# Reading a minibinder's interface with molybdenum cofactor biosynthesis protein B

The starting design was a 90-residue minibinder modelled against bacterial molybdenum cofactor biosynthesis protein B, with a helix and three strands facing the target. Every structure and binding outcome here was computed, not measured.

Target sequence: MIKVGIVTISDSCSKKTHEDESGPMIKKMVEAKGLKVERHEIVPDEREAIKSAVINMVDVMKLDMVLTTGGTGIGPRDVTPEAVKPLLDKELPGVSEQIRRIGAQNSPRAILSRGLAGVRRQSLIVNLPGSPRGVEESLNAILDVLIHSVDMIHGKGH

Starting binder: SNMSPKEIAKYLLEKSAKDPTFADAFPFIKDFVAKNVTKENLKATAEALKKLAEEKGYEAVISDGTVVVAKKDENGSYRLIASNGAKLVN

The binder's strands lay across the target helix running from Arg47 to Met61, and binder Val68 and Leu80 both rested on target Ser52 and Asn56. The binder's helix placed Phe22 and Phe26 against target Ala49. Binder Asp24, Lys30 and Asp73 formed salt bridges with target Lys16, Glu46 and Arg39, respectively.

Each candidate carried several binder changes and was compared with the incumbent, the best design so far.

## 1. Asp64→Phe + Gly85→Asp

Loop residue Asp64 grazed target Lys51 and Pro86, and strand residue Gly85 grazed target Glu48. Swapping in this pair was predicted to leave a much weaker binder, so the starting design stayed.

No reliable pose emerged. Losing an acid near target Lys51 and adding one near Glu48 may both have been unfavorable.

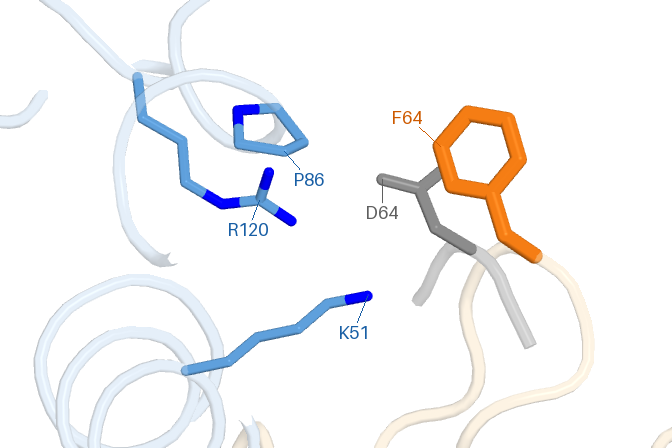
Asp64→Phe overlaid on the earlier pose, with the old side chain gray, the new one orange, and target Lys51, Pro86 and Arg120 blue. These views use one predicted model apiece and draw its polar contacts as dashes; a bond that most other predictions lack is treated as absent in the text.

## 2. Phe26→Gln + Asp73→Lys + Ala86→Asn

Phe26 covered target Pro44, Glu46, Glu48 and Ala49, Asp73 paired with target Arg39, and Ala86 skimmed target Glu48. The predicted binding outlook was strongly negative, and the candidate was dropped.

Its placement was uncertain. Glutamine offers less nonpolar surface than phenylalanine, and lysine could repel target Arg39.

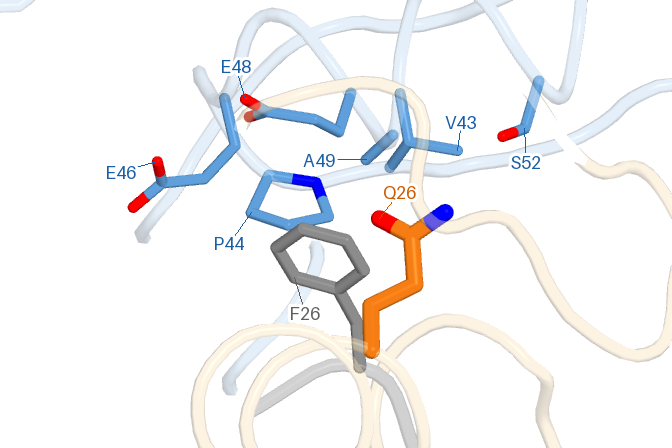
Phe26→Gln overlaid on the earlier pose, with target Pro44, Glu46, Glu48 and Ala49.

## 3. Phe26→Tyr + Asp73→Lys + Ser77→Asp

Phe26 and Asp73 held those same contacts, while Ser77 hydrogen-bonded to the backbone of target Glu38. Compared with the incumbent, these changes produced far looser predicted binding and were discarded.

Tyr26 lost target Glu48, Lys73 found no steady partner, and binder Lys30 stopped packing against target Glu46. Asp77 formed a salt bridge with target Arg39, which apparently could not offset the losses.

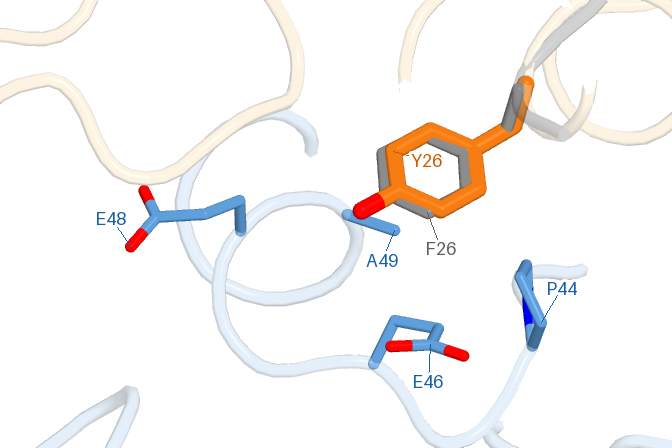
Phe26→Tyr beside target Pro44, Glu46, Glu48 and Ala49.

## 4. Arg79→Leu + Leu80→Ile + Lys87→Arg

Arg79 lay against target Arg39, Leu80 against target Ser52, Ala53 and Asn56, and Lys87 only brushed target Glu48. The changes left a much weaker binder in the prediction, and the incumbent stood.

With no dependable pose, the cause was unclear. Even conservative swaps alter shape: isoleucine branches closer to the backbone than leucine.

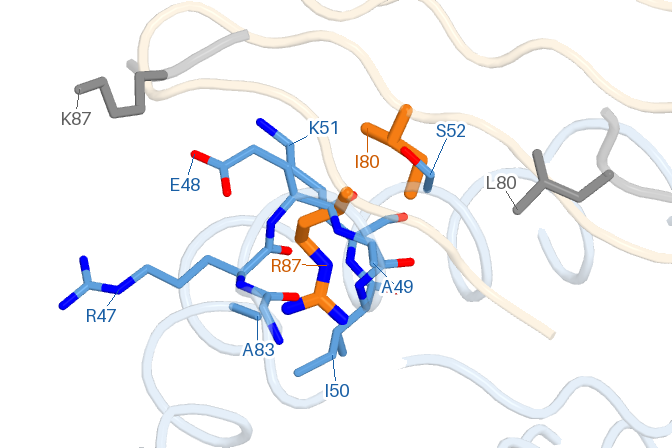
Leu80→Ile and Lys87→Arg overlaid on the earlier pose, with target Arg47, Glu48, Lys51 and Ser52.

## 5. Phe22→Ser + Val61→His + Leu88→Glu

Phe22 rested on target Ala49 and Ser52, Val61 met target Val60, and Leu88 had no lasting contact. Swapping these in was expected to weaken binding greatly, and none was kept.

The complex could not be modelled confidently. Two hydrophobic contact residues had become more polar, which plausibly suited the target's alanine and valine poorly.

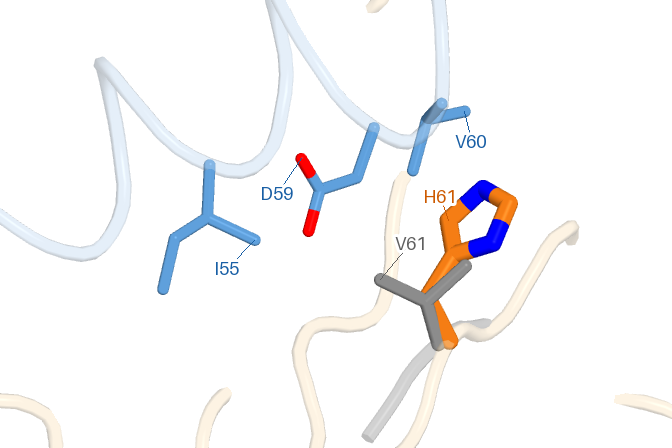
Val61→His overlaid on the earlier pose, with target Ile55, Asp59 and Val60.

## 6. Phe22→Met + Asp24→Tyr

In the binder's helix, Phe22 touched target Ala49 and Ser52, and Asp24 paired with target Lys16. The computed outlook was sharply negative, so the incumbent remained.

No trustworthy pose was found. Tyrosine cannot replace a salt bridge, and flexible methionine may have been a poor substitute for a flat ring.

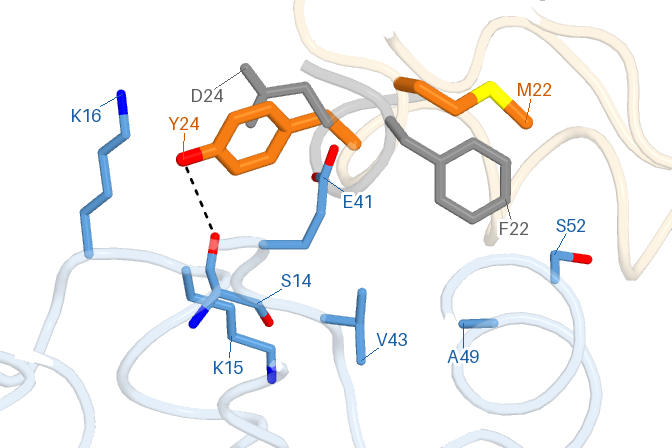
Phe22→Met and Asp24→Tyr with target Lys16, Val43, Ala49 and Ser52.

## 7. Ala23→Met + Val68→Tyr + Asn90→Gly

Ala23 lightly touched target Ser14, Ile42 and Pro44, Val68 sat on target Ser52, Ile55 and Asn56, and Asn90 had no steady partner. Relative to the incumbent, predicted binding was far looser, and the changes were set aside.

The binder had no convincing placement. Enlarging two small side chains that faced the target may have crowded the interface.

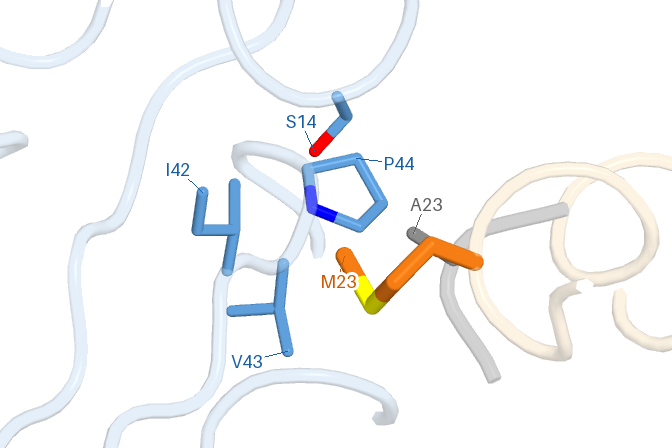
Ala23→Met overlaid on the earlier pose, with target Ser14, Ile42, Val43 and Pro44.

## 8. Tyr78→Leu + Arg79→Gln + Asn84→Leu

Tyr78 leaned on target Val60 and Met61, and its backbone hydrogen-bonded to target Asn56. Arg79 lay against target Arg39, while Asn84 made no steady contact. These changes left a much stronger predicted binder, which became the incumbent.

Leu78 and Gln79 kept their predecessors' contacts, and Leu84 remained unengaged. Binder Ser63 gained hydrogen bonds to target Asp59 and Arg121, and the backbone of binder Asp64 gained one to target Lys51, although binder Phe22 lost target Ser52. Removing a positive charge beside target Arg39 may have helped, but no change was tested alone.

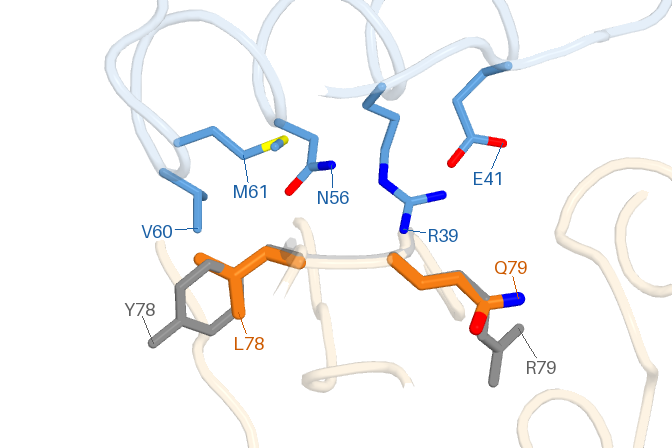
Tyr78→Leu and Arg79→Gln with target Arg39, Asn56, Val60 and Met61.

## 9. Leu78→Gly + Leu80→Val + Lys87→Asp

Leu78 contacted target Asn56, Val60 and Met61, and Leu80 covered target Ser52, Ala53 and Asn56. Lys87 now lay on target Glu48, near the like-charged Arg47. Swapping in all three was predicted to leave about an equally good binder, so the incumbent was retained.

Gly78 traded leucine's contacts for a backbone hydrogen bond to target Arg39, and Val80 lost target Ala53. Asp87 formed salt bridges with target Arg47 and Lys51, though it sat near acidic Glu48. Better charge pairing may have balanced the lost packing.

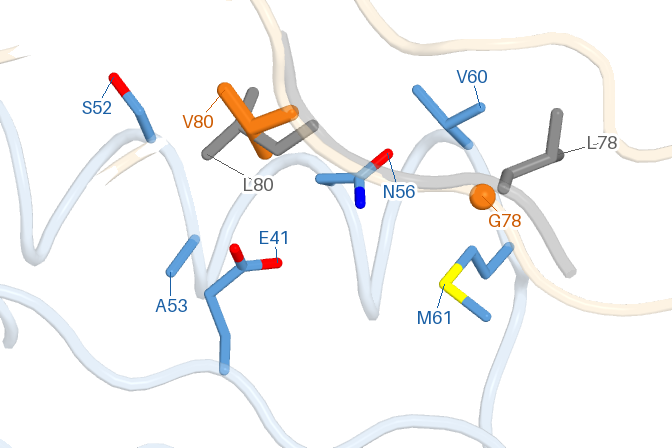
Leu80→Val and Leu78→Gly with target Ser52, Ala53, Asn56, Val60 and Met61.

## 10. Phe26→Tyr + Ser83→Ala

Phe26 spanned target Pro44, Glu46, Glu48 and Ala49, and Ser83 hydrogen-bonded to target Ser52. The predicted outlook was negative, and the pair was not kept.

Ala83 made only glancing contact with target Ser52, and binder Leu78 lost its backbone bond to target Asn56. As in candidate 3, Tyr26 lost target Glu48 and binder Lys30 stopped packing on target Glu46, suggesting that the added hydroxyl disturbed this patch.

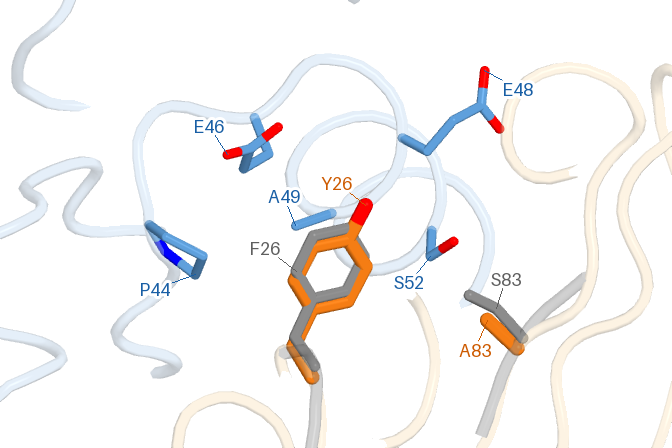
Phe26→Tyr and Ser83→Ala with target Pro44, Glu46, Glu48, Ala49 and Ser52.

## 11. Phe22→Tyr + Val61→Trp

Phe22 rested on target Ala49, and Val61 on target Val60. Against the incumbent, these changes produced much looser computed binding and were rejected.

No credible pose remained. Both replacements were larger, and either might have exceeded the available room.

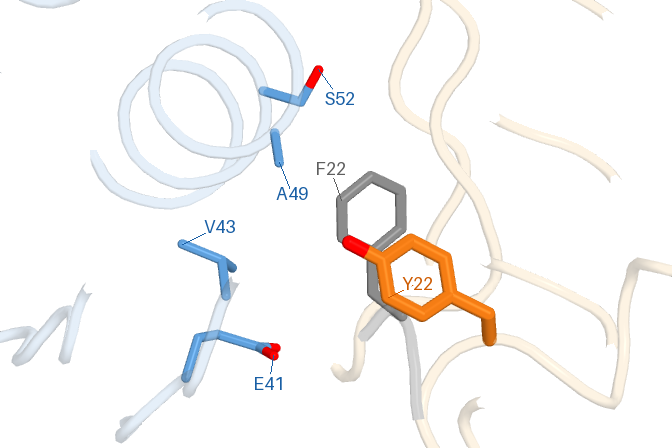
Phe22→Tyr overlaid on the earlier pose, with target Glu41, Val43, Ala49 and Ser52.

## 12. Phe22→Val + Leu80→Glu + Lys87→Arg

Phe22 touched target Ala49, Leu80 covered target Ser52, Ala53 and Asn56, and Lys87 sat by target Arg47 and Glu48. The changes left a far weaker predicted binder, and the incumbent held.

The pose was unresolved. Valine has less reach than phenylalanine, and glutamate would bring charge onto an uncharged patch, probably at a cost in lost hydration.

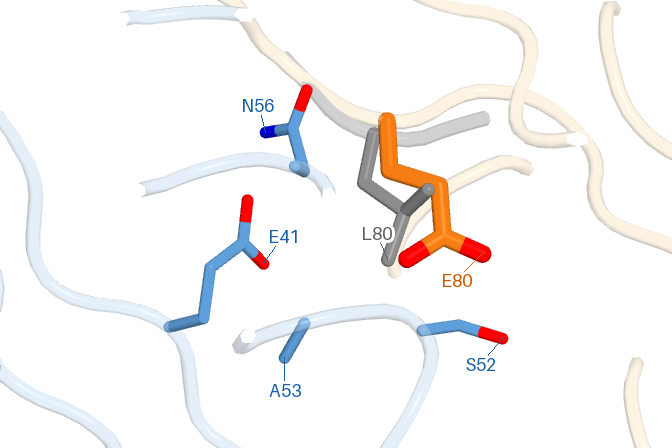
Leu80→Glu overlaid on the earlier pose, with target Glu41, Ser52, Ala53 and Asn56.

## 13. Ser77→Lys + Leu78→Gly

Ser77 hydrogen-bonded to target Arg39 and the Glu38 backbone, while Leu78 met target Asn56, Val60 and Met61. Swapping in this pair was expected to weaken binding severely, so it was abandoned.

There was no reliable pose. Lysine may have repelled target Arg39, and Gly78 lacked the possible compensation it had from Asp87 in candidate 9.

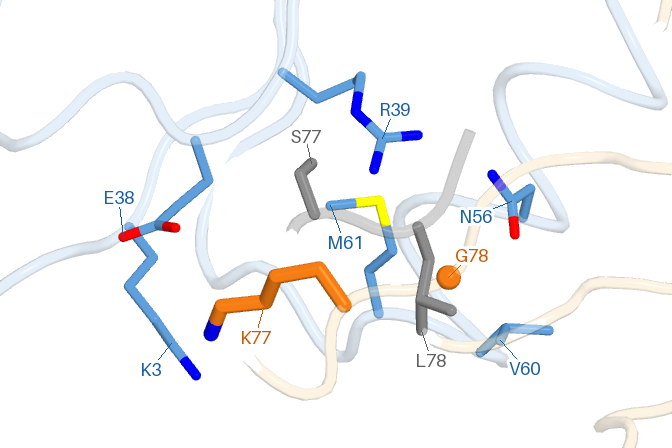
Leu78→Gly and Ser77→Lys overlaid on the earlier pose, with target Glu38, Arg39, Asn56, Val60 and Met61.

## 14. Glu59→Ser + Leu80→Asp

Glu59 just reached target Val60, whereas Leu80 lay across target Ser52, Ala53 and Asn56. The modelled outlook was strongly negative, and the incumbent stayed.

The binder again had no clear placement. As in candidate 12, an acid at binder position 80 was a reasonable suspect.

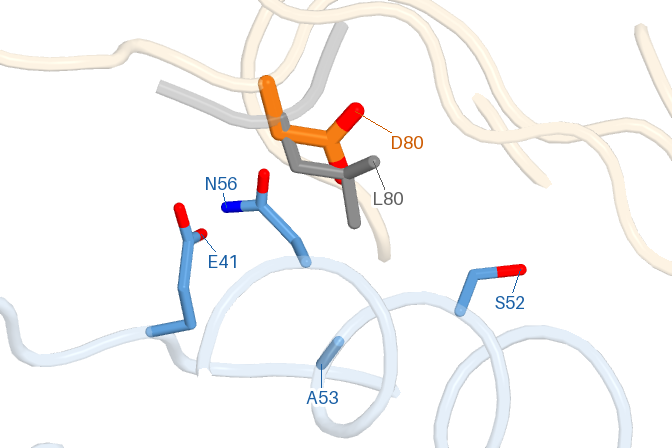
Leu80→Asp overlaid on the earlier pose, with target Glu41, Ser52, Ala53 and Asn56.

## 15. Asp19→Phe + Ser83→Met

Loop residue Asp19 had no steady target contact, and Ser83 hydrogen-bonded to target Ser52. Compared with the incumbent, the pair produced tighter predicted binding and was carried forward.

Met83 packed against target Glu48 and Ser52, while Phe19 stayed unengaged. Binder Phe22 gained target Val43, and binder Leu78 lost target Val60. Methionine's reach may have supplied packing that alanine could not, although a contribution from Phe19 could not be excluded.

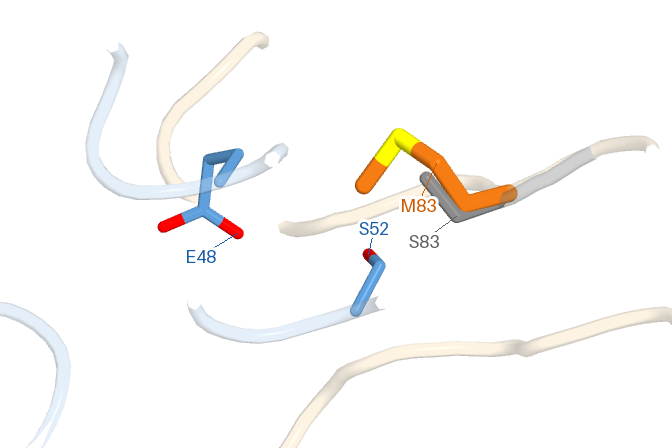
Ser83→Met with target Glu48 and Ser52.

## What the predictions favor

Candidate 15 was the best overall, with a confidently modelled interface and far stronger predicted binding than the start. It carried Asp19→Phe + Tyr78→Leu + Arg79→Gln + Ser83→Met + Asn84→Leu.

Final binder: SNMSPKEIAKYLLEKSAKFPTFADAFPFIKDFVAKNVTKENLKATAEALKKLAEEKGYEAVISDGTVVVAKKDENGSLQLIAMLGAKLVN

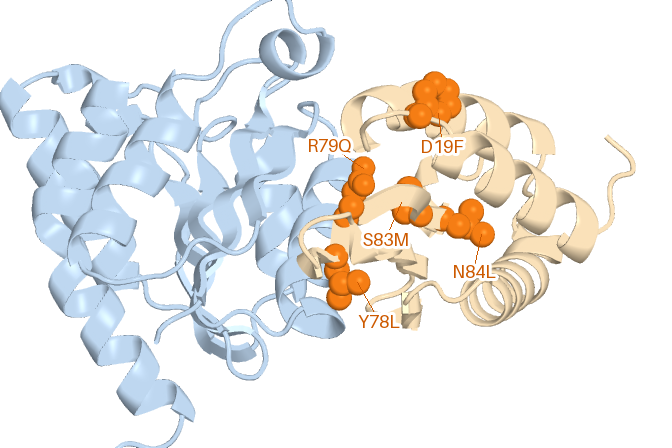
The final complex, with the target pale blue, the binder pale orange, and side chains differing from the start as orange spheres.

Because changes came in groups, preferences at single positions remained inferences. The predictions favored nonpolar cover along the target's helix and the residues just before it: binder Phe22 and Phe26 around target Val43, Pro44 and Ala49, binder Val68, Leu80 and Met83 around target Ser52, and binder Val61 and Leu78 at target Val60 and Met61.

Around that core, the favored designs kept the salt bridges of binder Asp24, Lys30 and Asp73, with hydrogen bonds from binder Ser63, Thr66 and Ser77. Neutral Gln79 appeared to suit target Arg39, and binder Asp64 paired with target Arg120.

The predictions argued against replacing binder Phe22 or Phe26, even with tyrosine. They also disfavored candidates with bulky residues at binder positions 23, 61 or 68, an acid at 80, or lysine at 73 or 77 facing target Arg39.